# An antibody Fv against a DUF1150 family protein

The starting design is an antibody Fv that sits across helices and a strand of a DUF1150 family protein from Rhodobacterales. All structures and outcomes here come from computational predictions of the interface, not from measurement.

Target: MAEPRETRIDQIDQVPRIVYVRAVDKAALPQDLQEATADIPAPYSLHAPDGERLAIVRDQKLAFLLARQNDLTPVYVN

Starting design: VH: QVQLVQSGAEVKKPGSSVKVSCKASGYTFKEYSVHWVRQAPGQGLEWMGEIIVGLGSRDYNQRFKGRVTITADESTSTAYMELSSLRSEDTAVYYCARTLLFVSPDKNIWGQGTLVTVSS VL: DIVMTQTPLSLSVTPGQPASISCRSSQSTDEEDPGSYLHWYLQKPGQSPQLLIYETRKLKSGVPDRFSGSGSGTDFTLKISRVEAEDVGVYYCMQDRLFTMTFGQGTKLEIK

Numbering is sequential along each chain, and binder residues are marked VH or VL. CDR-H1 lies against target D32 and L33 and forms salt bridges with target E52 and R53. CDR-H2 reaches target L54, L66 and N70, while CDR-H3 lays hydrophobic side chains over target A36, I40, V57 and L62. The VL loops meet target R58, L66 and Q69.

## Around target R58 and the adjoining helix

VL G35H against the starting design gives the mutant the advantage in predicted binding. The glycine has no steady contact, whereas the histidine rests against target R58 and hydrogen-bonds to it. VL D33 also gains a salt bridge to that arginine, so fuller engagement of R58 probably explains the gain. This becomes the best design so far.

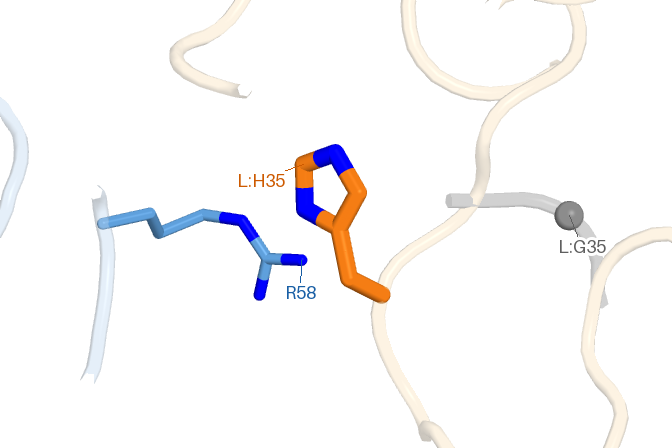
VL G35H beside target R58, with the old binder laid onto the new pose, the old residue gray, the new one orange and the target blue. Dashes in these pictures mark polar contacts in a single prediction; the text follows the consensus of the predictions, so the two can differ.

The VH I52Y mutant is predicted to bind worse and is dropped. Isoleucine only grazes target A55 and L66, while tyrosine presses against L66 and N70. VH F102 loses its own contact with target L66, suggesting that the larger ring competes for occupied space.

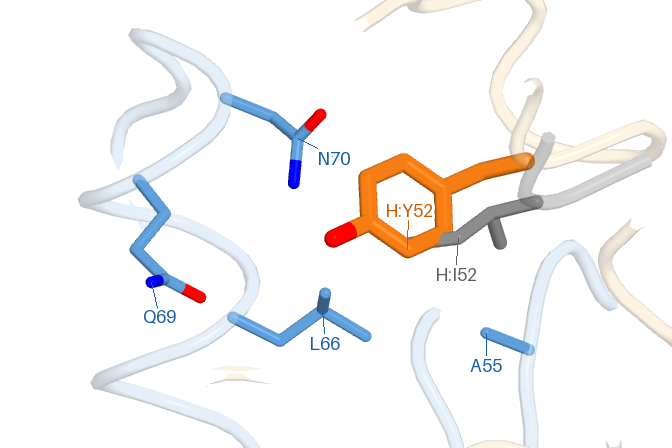
VH I52Y with target A55, L66, Q69 and N70.

With VH L101W and VL Y37F together, predicted binding falls far below that of the best design so far. The tryptophan trades leucine's packing against target V57 for a backbone hydrogen bond to R58. The phenylalanine lacks the hydroxyl through which tyrosine bonds to target R58. Either loss could contribute, and the pair does not separate them.

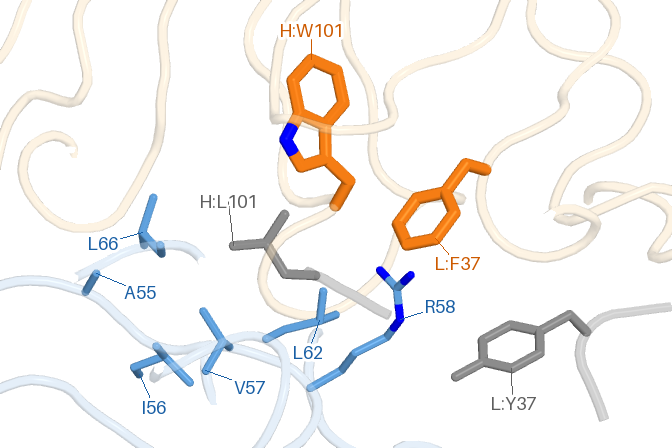
VH L101W and VL Y37F with target I56, V57, R58 and L62.

## CDR-H1 and the hydrophobic middle

VH T28K against the best design so far leaves the mutant behind in predicted binding. Lysine keeps the backbone hydrogen bond to target D32 and lies along P30 and D32, but threonine's side-chain bond disappears and no salt bridge replaces it. A short, well-placed hydroxyl seems to suit this aspartate better than a distant positive charge.

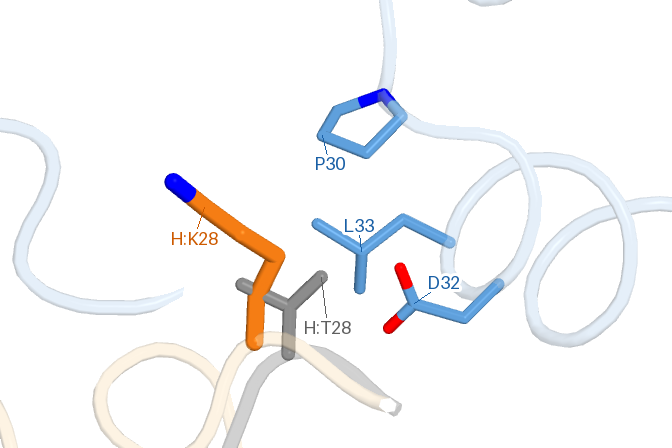
VH T28K with target P30, D32 and L33.

The mutant combining VH L101W and VL E32L is dropped, with weaker predicted binding. VL L32 gains packing against target K61, L62 and L65, where glutamate only brushes K61. However, VH W101 holds target V57 more loosely than leucine does, and VL D33 loses its salt bridge to target R58. The added hydrophobic contact apparently fails to cover these losses.

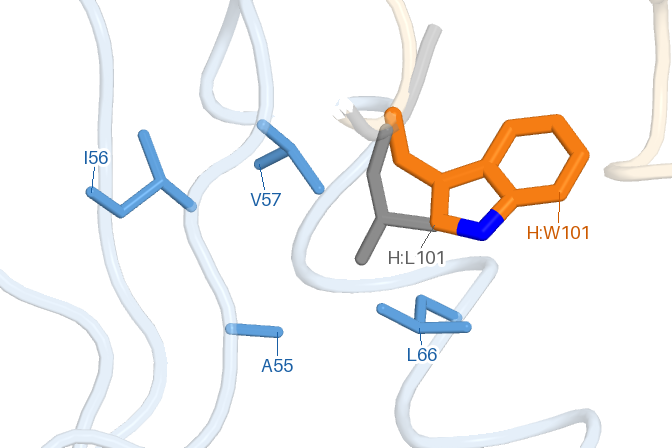
VH L101W with target A55, I56, V57 and L66.

VH L101G with VL F99L underperforms the best design so far in modelled binding. Glycine removes the side chain that covers target V57, and leucine makes only slight contact where phenylalanine rests on target L65, L66 and Q69. Both mutations thin the packing, so neither can take the blame alone.

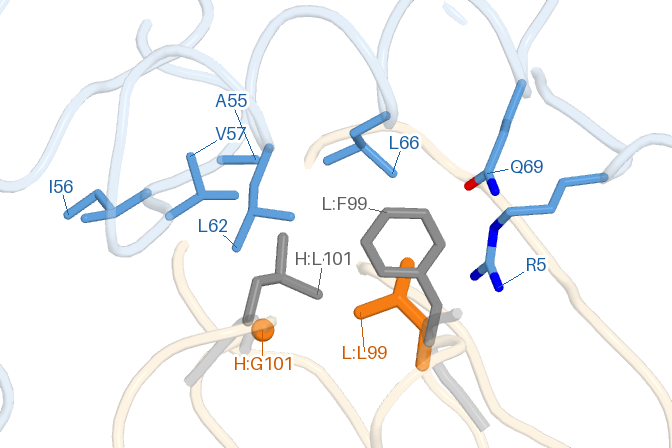
VH L101G and VL F99L with target V57, L62, L66 and Q69.

Setting VH Y32H plus VH S57E against the best design so far, the predicted advantage stays with the existing design. Histidine gives up tyrosine's hydrogen bonds to target D32 and most of its packing against L33 and A36. Glutamate exchanges serine's hydrogen bond to target N70 for simple contact and a salt bridge to R17. The lost tyrosine is a plausible cause, though it is not tested separately.

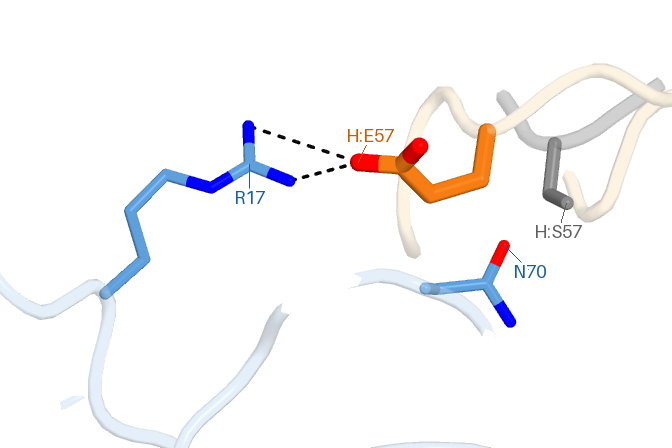
VH S57E with target R17 and N70.

The VH E31K mutant is predicted to bind far worse and is discarded. Lysine still touches target L33 and finds the backbone of R53, but glutamate's salt bridge to that arginine is gone. Placing a positive charge where a negative one pairs with R53 is the likely cost.

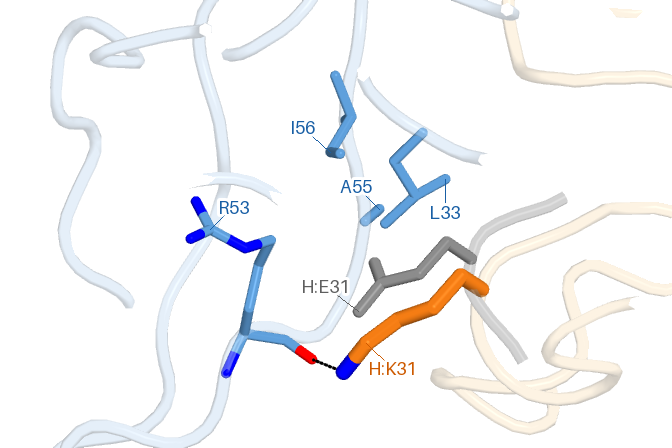
VH E31K with target L33, R53, A55 and I56.

## Along the target's strand and neighboring helix

The VL F99W mutant's predicted binding parallels that of the best design so far, so phenylalanine stays. Tryptophan retains contact with target Q69 but not the packing against L65 and L66. The contacts do not explain why this costs so little.

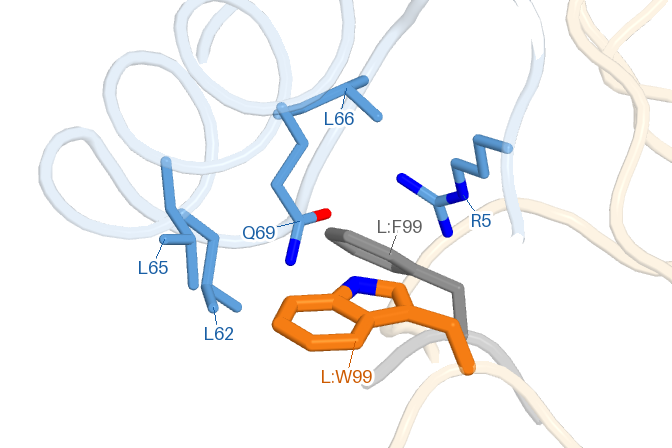
VL F99W with target L62, L65, L66 and Q69.

VH G54L, compared with the best design so far, is at a disadvantage in predicted binding. Leucine settles against target L54, which glycine hardly reaches. Meanwhile VH K30 loses its salt bridge to target E52 and its hydrogen bond to the R53 backbone, suggesting that added bulk disturbs the neighboring loop.

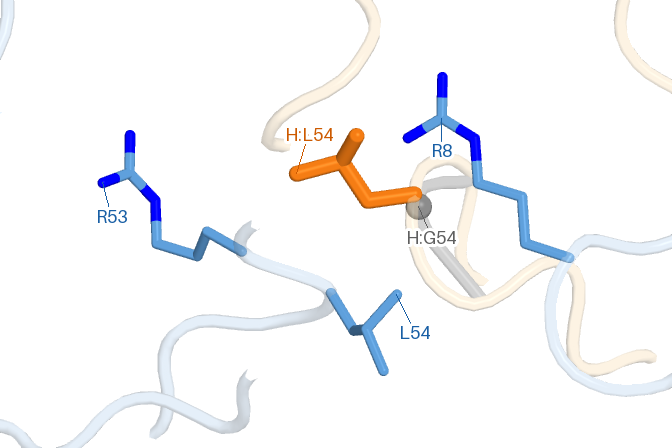
VH G54L with target R8, R53 and L54.

The VL Y37K mutant brings no predicted gain or loss and is not kept. Lysine makes no steady contact, so tyrosine's hydrogen bond to target R58 goes, as does the salt bridge from VL D33. New contacts from VL H35 to target D59 and L62 may compensate.

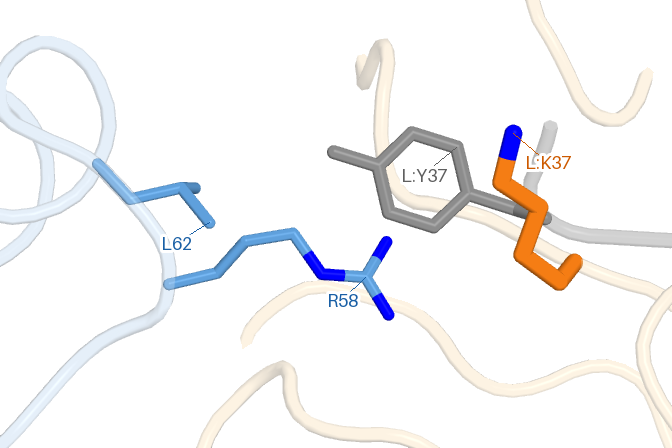
VL Y37K with target R58 and L62.

## Facing target R53

With VH E31R and VL L98F, modelled binding falls far short of the best design so far. Arginine touches target L33 and R53 and bonds to the R53 backbone, but cannot replace the salt bridge. VL position 98 goes from slight contact with target Q69 to no steady contact. The resemblance to VH E31K points to charge reversal as the main cause.

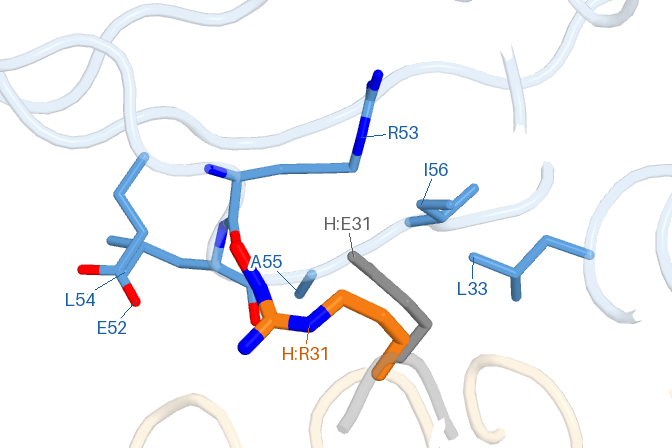
VH E31R with target L33, E52, R53 and I56.

VH E31D plus VL E31D against the best design so far gives the mutant the predicted advantage, and both mutations are carried forward. VH D31 keeps the salt bridge to target R53 and the contact with L33 while adding I56, although VH K30 loses its bridge to target E52. VL position 31 has no steady contact before or after. The shorter VH acid may fit better, but its contribution is not isolated.

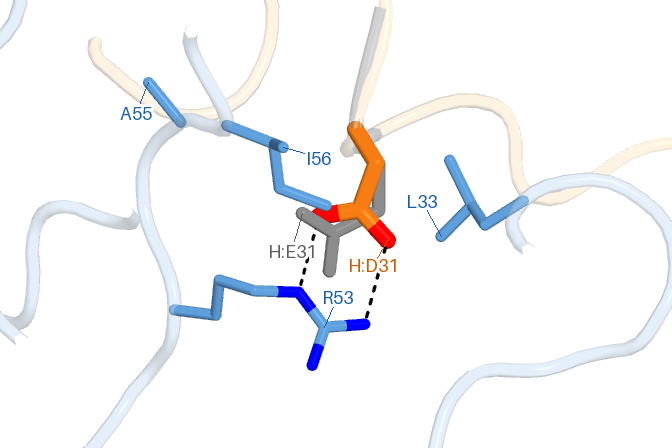
VH E31D with target L33, R53, A55 and I56.

## CDR-L1 and CDR-H3 at target R58

The VL H35E mutant is expected to bind worse and is dropped. Histidine lies against target R58, whereas glutamate finds no steady partner despite its complementary charge. Farther away, VH E50 and VH I52 lose contacts with target R5. Opposite charge evidently offers little without the geometry to make a pair.

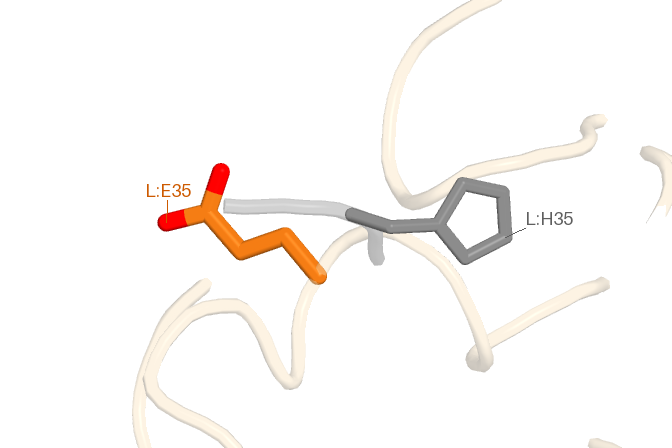
VL H35E, with the old binder laid onto the new pose and no target residue close enough to draw.

The VH F102G mutant's predicted binding far outperforms that of the best design so far, and the mutation is kept. Removing the ring sacrifices packing against target V57 and L62 but preserves a backbone hydrogen bond to R58. Its neighbors gain: VH L100 reaches target I56, VH L101 bonds backbone to backbone with target R58, and VH V103 rests against the same arginine. Glycine's small size and flexibility probably let CDR-H3 settle more closely along the strand.

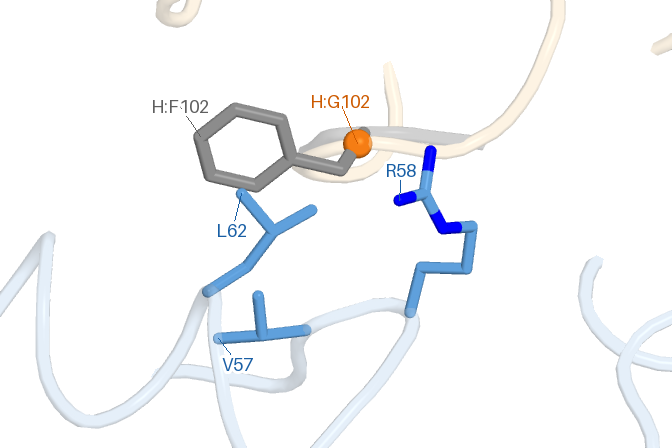
VH F102G with target V57, R58 and L62.

VL Y37R against this new best design is a tie in predicted binding, so tyrosine remains. Arginine replaces the hydrogen bond to target R58 with a nearby like charge. The contacts do not explain this tolerance, but it agrees with the lysine result.

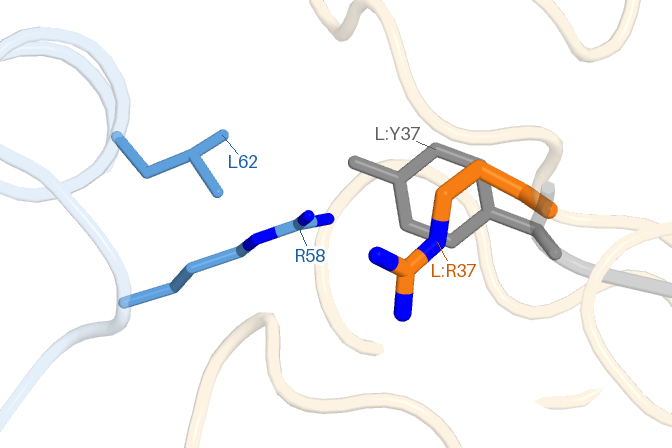
VL Y37R with target R58 and L62.

## The whole interface

The best design overall carries VH E31D, VH F102G, VL E31D and VL G35H. It is predicted to bind far better than the start, with a confidently modelled interface in which CDR-H2 also engages target R5 through R8.

Final design: VH: QVQLVQSGAEVKKPGSSVKVSCKASGYTFKDYSVHWVRQAPGQGLEWMGEIIVGLGSRDYNQRFKGRVTITADESTSTAYMELSSLRSEDTAVYYCARTLLGVSPDKNIWGQGTLVTVSS VL: DIVMTQTPLSLSVTPGQPASISCRSSQSTDDEDPHSYLHWYLQKPGQSPQLLIYETRKLKSGVPDRFSGSGSGTDFTLKISRVEAEDVGVYYCMQDRLFTMTFGQGTKLEIK

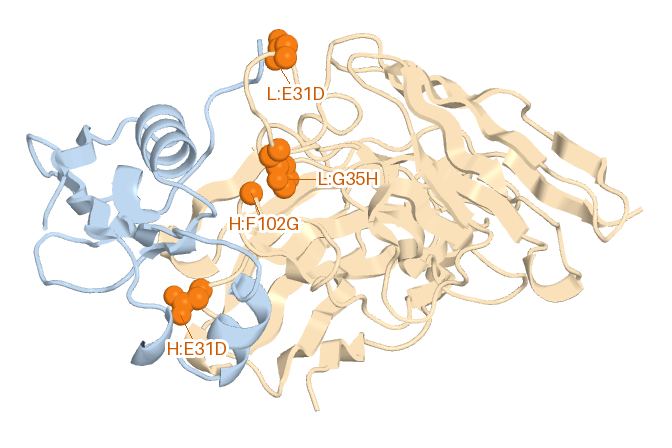
The final complex, with the target pale blue, the binder pale orange and the side chains that differ from the start as orange spheres.

The predictions favor an acid at VH 31 facing target R53, with threonine at VH 28 and probably tyrosine at VH 32 bonding to target D32. Around target V57 and R58, they favor glycine at VH 102, histidine at VL 35 and probably leucine at VH 101, whose replacements are tested only in pairs. VL 37 tolerates lysine or arginine, and VL 99 tolerates tryptophan, without gain.

They disfavor a positive charge at VH 31 most clearly, along with extra bulk at VH 52 or VH 54, lysine at VH 28 and glutamate at VL 35. On this target, predicted binding benefits more from a close backbone fit and well-placed polar partners than from larger hydrophobic side chains.